The starting design was a 76-residue helical minibinder set against a bacterial enzyme of folate synthesis, 2-amino-4-hydroxy-6-hydroxymethyldihydropteridine pyrophosphokinase. Every structure and outcome here was computed, and none was measured at the bench.

Target sequence: MSGEHVFVSIGTNLGDRAGHLAFALRRLGALPGTRLEALSPVYETDPVGPPPQGPYLNAVASLRTRLAPRALLAALLGIERDAGRDRGVRNAARTLDLDVLLYGDLVLDEPGLVVPHPRLAERAFVLEPLAALAPARVHPLLGETIAALAERVRDPAAVRPWLGDDAAWRASLALGSTG

Starting design: NEEEEEEKEINESVFNSIILIFIGKAKEAKSKEEAKKIAENYLKILRKDFKEAGLEKSFERMEKIIREILEEALKQ

The binder's first helix laid Val14, Ile18, Leu20 and Ile21 across a hydrophobic stretch of the target that included Ala22, Leu25, Leu36, Trp162 and Leu163, while its Glu28 paired with target Arg17. From the second helix, Tyr42 covered target Ala18, Gly19 and Ala22, and Asp49 and Phe50 met target Arg26. Each round began from the best design so far, called the parent sequence.

## Round 1: Positions 50 and 65

Phe50→Tyr came with Ile65→Leu. Phe50 had rested against target Arg26, while Ile65, in the third helix, had no lasting contact. Predicted binding went down, and the model could no longer place the binder reliably. The added hydroxyl may have fitted poorly, but neither substitution was tested alone.

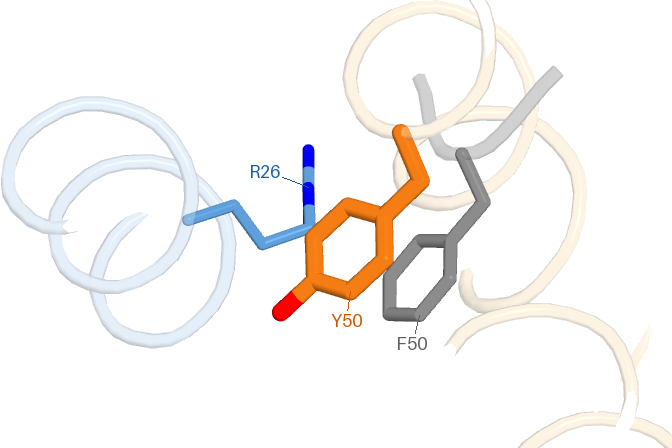
Phe50→Tyr beside target Arg26, with the old side chain in gray, the new one in orange and target residues in blue. In every panel, a dashed line is a polar contact in that particular model; a bond that most other predictions lack is treated as absent in the text.

## Round 2: Positions 42 and 45

Tyr42→Leu replaced the ring over target Ala18, Gly19 and Ala22, and Ile45→Leu changed a residue that grazed target Asp16. After these substitutions, modelled affinity was lower, and the binder's position was uncertain. A flat ring may cover such small residues better than leucine, though either change could have been responsible.

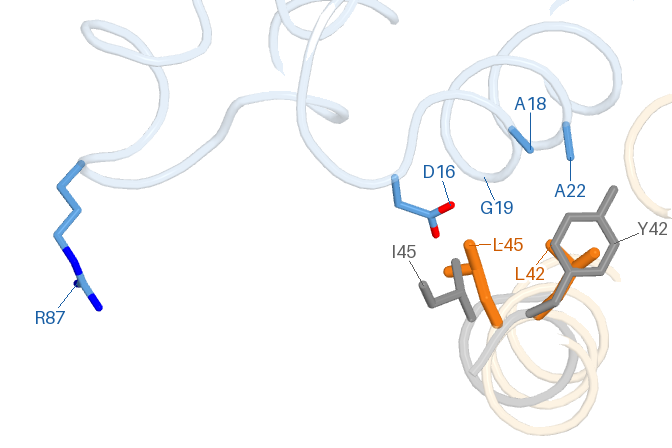
Tyr42→Leu and Ile45→Leu near target Asp16, Ala18, Gly19 and Ala22.

## Round 3: Position 28

Glu28 had formed a salt bridge with target Arg17 and a hydrogen bond to Trp162, while lying near the target's like-charged Glu44. When Glu28→Met was tried, binding dropped, according to the model. No dependable arrangement emerged. Losing the polar partnerships probably cost more than any relief from repulsion returned.

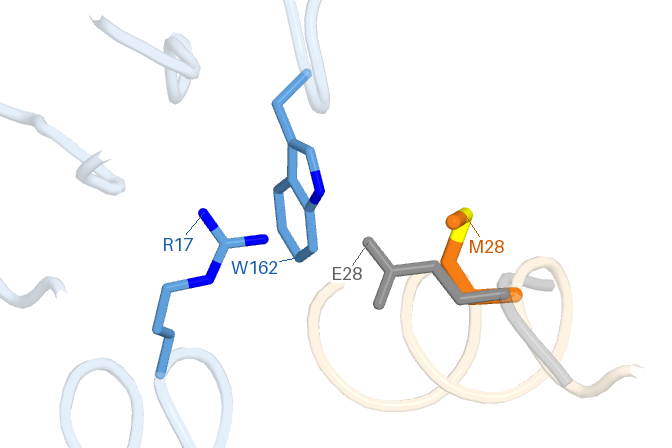
Glu28→Met, overlaid on the parent's pose, with target Arg17 and Trp162.

## Round 4: Position 28

Glu28→Phe put an aromatic ring where the carboxylate had engaged target Arg17 and Trp162. This was a weaker predicted binder than the parent sequence, with no clear seat on the target. Phenylalanine can stack against both arginine and tryptophan, but like methionine it seemingly could not replace the charge and hydrogen bond.

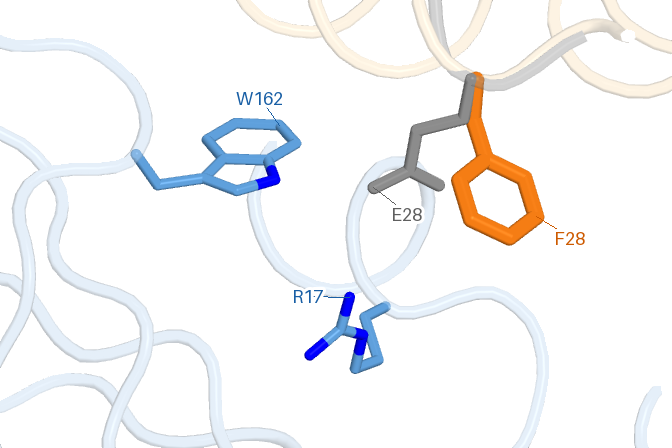
Glu28→Phe, overlaid on the parent's pose, with target Arg17 and Trp162.

## Round 5: Positions 49 and 68

Asp49→Pro was paired with Glu68→Ala. Asp49 had leaned on target Phe23 and formed a salt bridge with Arg26; Glu68 had no regular partner on the target. The pair was predicted to reduce affinity, and left the docking unresolved. Proline removes the charge and tends to disrupt helices, making it the likelier cause.

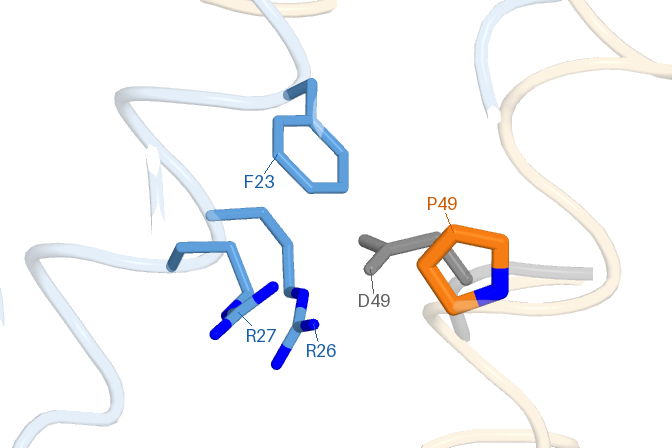
Asp49→Pro, superimposed on the parent's pose, near target Phe23, Arg26 and Arg27.

## Round 6: Positions 14 and 49

Val14→Tyr enlarged a residue nestled against target Leu25 and Leu36, and Asp49→Trp enlarged the partner of target Phe23 and Arg26. Computed binding went down, with no trustworthy placement. Crowding at either site or the missing salt bridge could explain it.

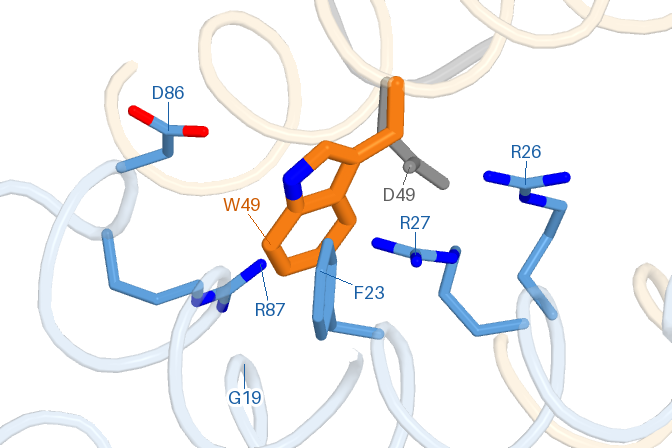
Asp49→Trp, superimposed on the parent's pose, with target residues including Phe23, Arg26 and Arg87.

## Round 7: Position 49

Asp49→Leu put a nonpolar side chain of similar shape where aspartate had met target Phe23 and Arg26. After this lone substitution, expected affinity was lower, and the model did not settle on a binding mode. Whatever leucine offered Phe23 apparently could not make up for the charge pair.

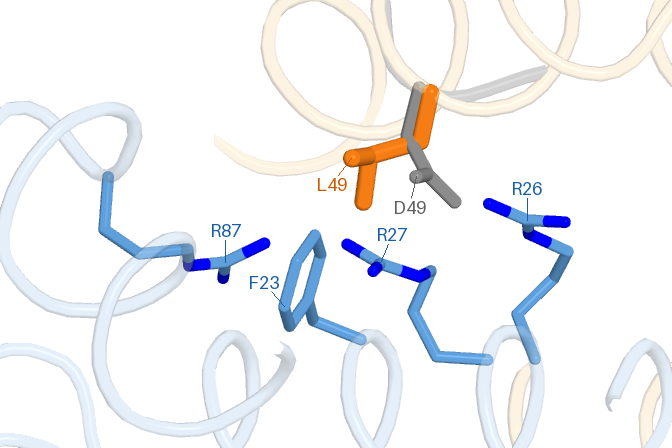
Asp49→Leu, overlaid on the parent's pose, with target Phe23, Arg26, Arg27 and Arg87.

## Round 8: Positions 19 and 73

Ile19→Val and Ala73→Leu changed two residues without consistent target contacts. When they were tried together, modelled binding rose, and the variant replaced the starting design as the parent sequence. Val19 brushed target Leu173, while Leu73 still had no stable contact. So light a touch does not explain the gain, and neither substitution can be credited alone.

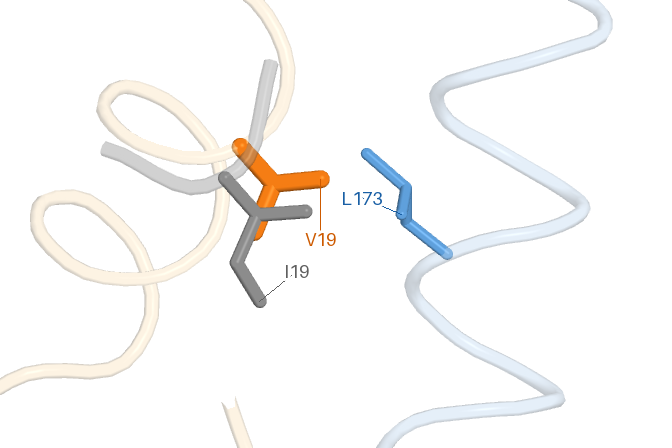
Ile19→Val beside target Leu173.

## Round 9: Position 16

Asn16→Glu added a negative charge at a first-helix position that had no steady partner on the target. The result was a stronger predicted binder, and it was carried forward. Glu16 formed a salt bridge with target Arg170, suggesting that the longer, charged side chain recruited an arginine that asparagine had left unused.

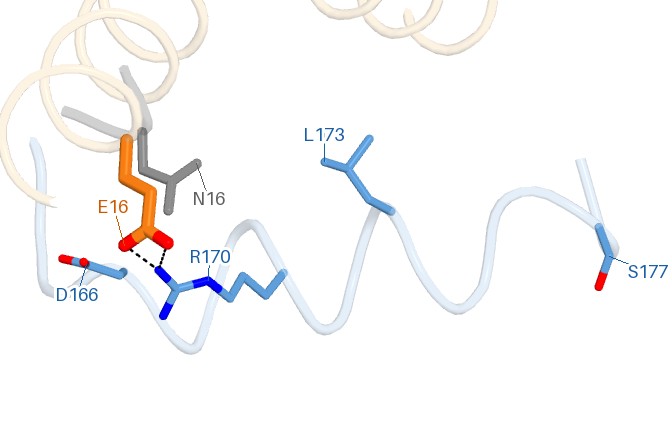
Asn16→Glu with target Asp166, Arg170, Leu173 and Ser177.

## Round 10: Positions 41 and 49

Asn41→Lys altered a residue that skimmed target Asp16, and Asp49→Val removed the acid beside target Phe23 and Arg26. The prediction marked the pair as sharply affinity-reducing, and gave no reliable geometry. Valine cannot form the salt bridge and is a mediocre helix former, although Lys41 may have shared the blame.

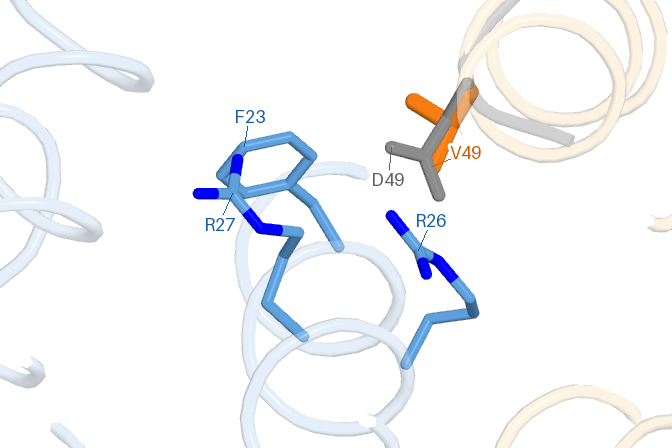
Asp49→Val, laid over the parent's pose, near target Phe23, Arg26 and Arg27.

## Round 11: Position 13

Ser13→Val replaced a small polar residue in faint contact with target Leu36 and Glu37. Predicted binding went up, and Val13 joined the parent sequence. It sat against target Leu36, Glu37 and Ala38, while binder Asn11 gained a hydrogen bond to the backbone of Leu36. The added nonpolar bulk probably seated this end of the helix more snugly on the target's strand.

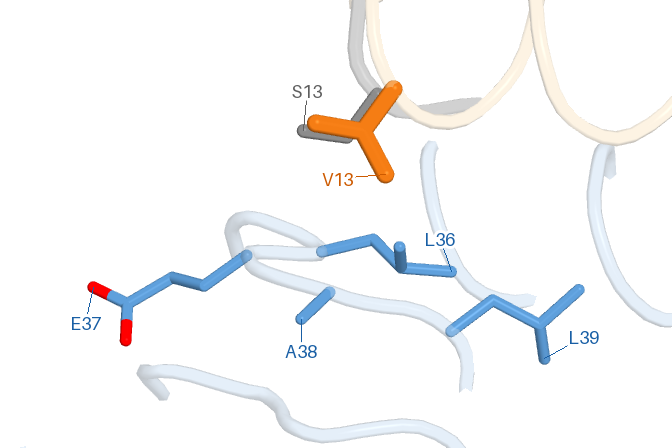
Ser13→Val along target Leu36, Glu37, Ala38 and Leu39.

## Round 12: Position 19

Val19→Gly removed a side chain that by now rested on target Leu173. After the substitution, computed affinity was far lower, so valine stayed. Gly19 scarcely reached Leu173, and binder Asp49 lost target Phe23, although binder Phe15, Glu16 and Ile23 picked up contacts. Glycine likely both reduced hydrophobic coverage and loosened the helix.

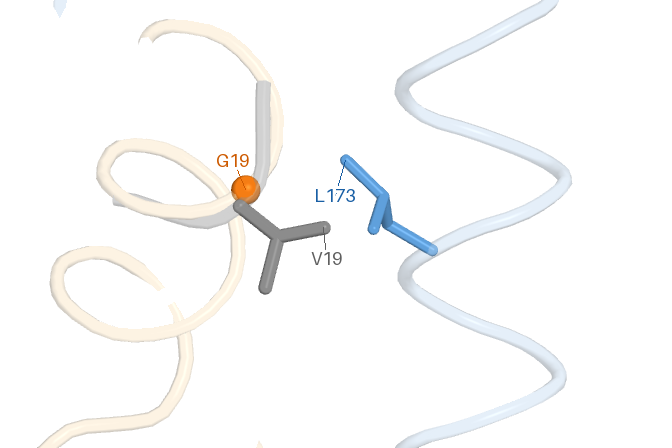
Val19→Gly beside target Leu173.

## Round 13: Positions 14 and 18

Val14→Leu and Ile18→Met lengthened two residues, the first lying on target Leu36 and the second on target Ala22 and Arg26. With both in place, binding dropped in the model. Leu14 added target Leu25 and Arg26, and Met18 kept the old partners, but binder Asp49 lost target Phe23 and binder Phe50 lost Arg26. The longer side chains may have gained ground at the second helix's expense.

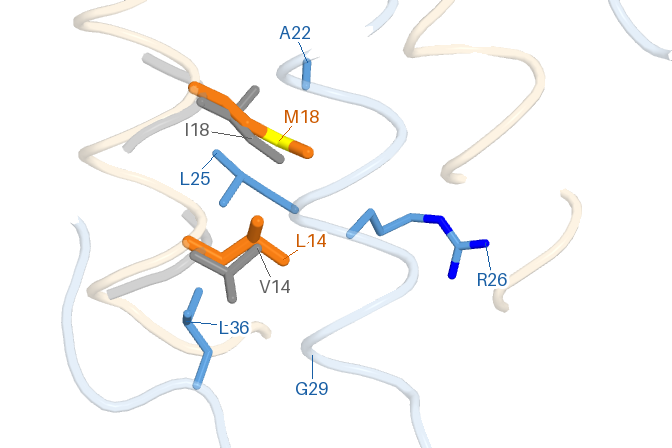
Val14→Leu and Ile18→Met with target Ala22, Leu25, Arg26 and Leu36.

## Round 14: Position 49

Asp49→Glu kept the charge facing target Phe23 and Arg26 but extended it by one carbon. This was a weaker predicted binder than the parent sequence. Glu49 formed salt bridges with target Arg26 and Arg87, yet left Phe23, and binder Tyr42 lost target Ala18. Aspartate's compact fit appeared to matter more than an extra charge pair.

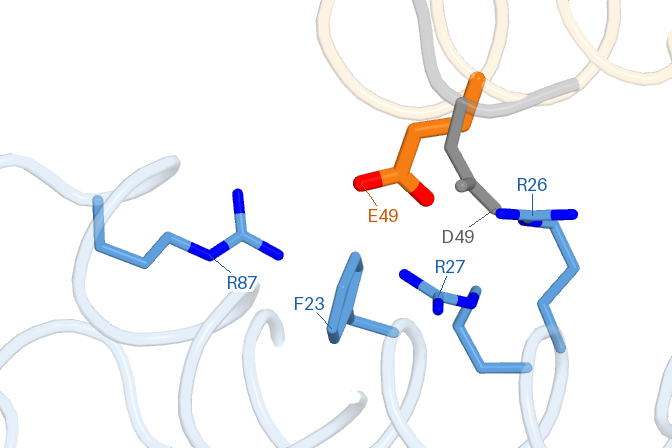
Asp49→Glu among target Phe23, Arg26, Arg27 and Arg87.

## Round 15: Position 10

Ile10→Leu reshaped a loop residue that by now only grazed target Arg26. The substitution was roughly affinity-neutral in the prediction and was not kept. Leu10 lay against target Gly29 instead, probably trading one peripheral contact for another of similar worth.

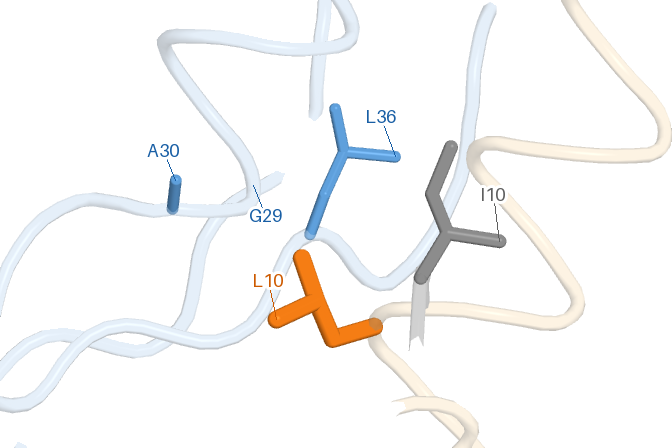
Ile10→Leu near target Gly29, Ala30 and Leu36, with the old binder overlaid on the new pose.

## Round 16: Position 49

Asp49→Gln offered target Phe23 and Arg26 a neutral amide in place of their acidic partner. Modelled binding went down steeply, and the binder could not be placed with confidence. Similarly sized glutamate had kept a defined interface and suffered less, which points to the importance of negative charge here.

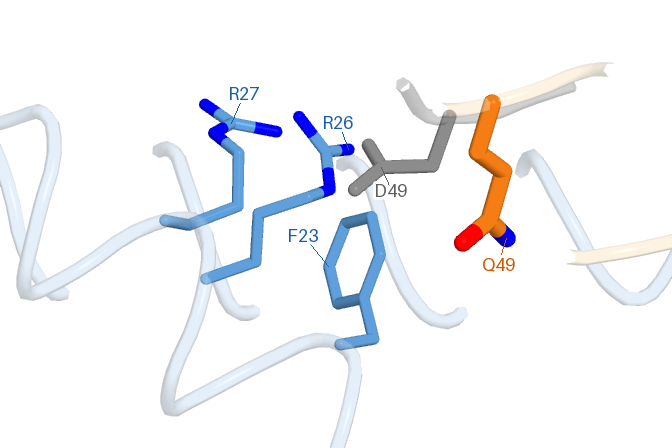
Asp49→Gln with target Phe23, Arg26 and Arg27.

## Round 17: Position 25

Lys25→Ser shortened a side chain that had lain across target Ala18 and Trp162. Afterward, expected affinity was about the same, and the parent sequence stood. Ser25 retained only Trp162. Elsewhere, binder Val14 and Ile45 gained contacts while binder Ser17 lost target Leu39. Lysine's length and charge seemed dispensable.

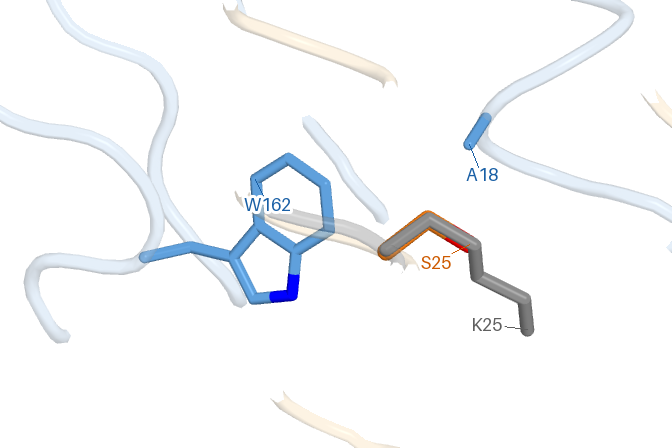
Lys25→Ser beside target Ala18 and Trp162.

## Round 18: Positions 25 and 46

Lys25→Ala trimmed the same neighbor of target Ala18 and Trp162, and Leu46→Arg replaced a residue just within reach of target Ala22. When the pair was tried, predicted binding rose, and both were kept. Ala25 held on to Trp162, and Arg46 settled against Ala22. Binder Ser17 gained a hydrogen bond to target Arg170, while binder Leu20 moved from target Leu173 to Leu163 and Asp166. Alanine's preference for helices or arginine's longer reach may have helped, but their effects were not separated.

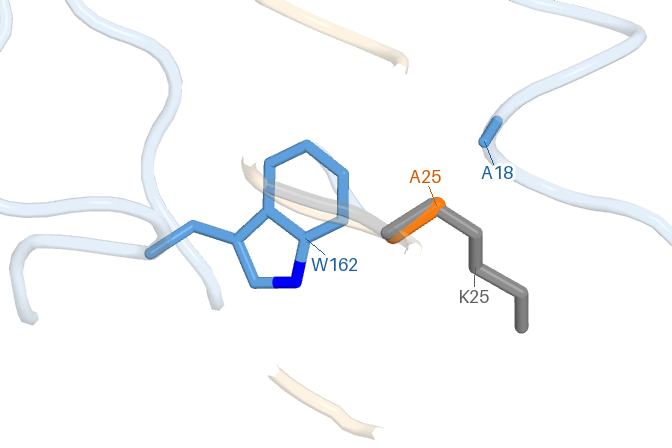
Lys25→Ala beside target Ala18 and Trp162.

## The resulting design

The round 18 design was the best overall, carrying Ser13→Val, Asn16→Glu, Ile19→Val, Lys25→Ala, Leu46→Arg and Ala73→Leu. Its predicted binding was far better than the starting design's, and its interface was modelled with confidence.

Final design: NEEEEEEKEINEVVFESIVLIFIGAAKEAKSKEEAKKIAENYLKIRRKDFKEAGLEKSFERMEKIIREILEELLKQ

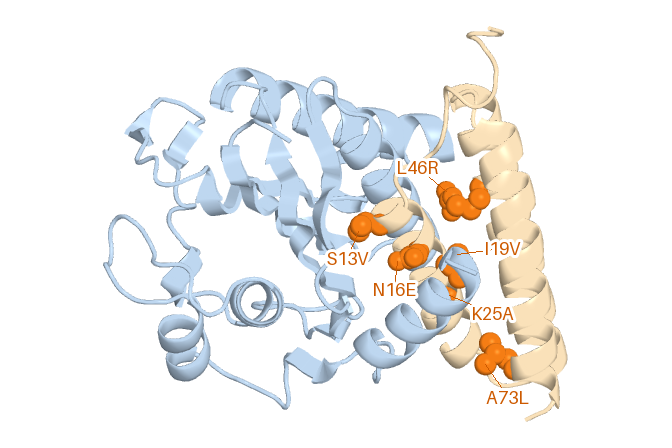
The whole final complex, with the target in pale blue, the binder in pale orange and side chains that differ from the start as orange spheres.

## What this target wants

The predictions favored a first helix with a face of modestly sized hydrophobic residues. Val13 and Val14 met the target around Leu36, Ile18 and Ile21 covered target Ala22, Ala18, Leu21 and Trp162, and Val19, Leu20 and Ile23 met the stretch from target Leu163 to Leu173. A small residue sufficed at binder position 25. On the second helix, the favored designs kept aromatic Tyr42 over the target's alanines and Phe50 against target Arg26, though both were changed only in pairs.

The predictions also favored acids near the target's arginines: Glu28 for Arg17, and Asp49 for Arg26, where both charge and short length appeared to count. Glutamate was preferred to asparagine at binder position 16, although in the final model it lay against target Leu173, and binder Ser17 supplied the hydrogen bond to Arg170.

The changes to avoid, by these predictions, were replacing Asp49, making position 28 hydrophobic, putting glycine at 19, and lengthening 14 and 18 together. Extra contacts did not reliably improve modelled binding when they displaced existing ones around target Phe23 and Arg26.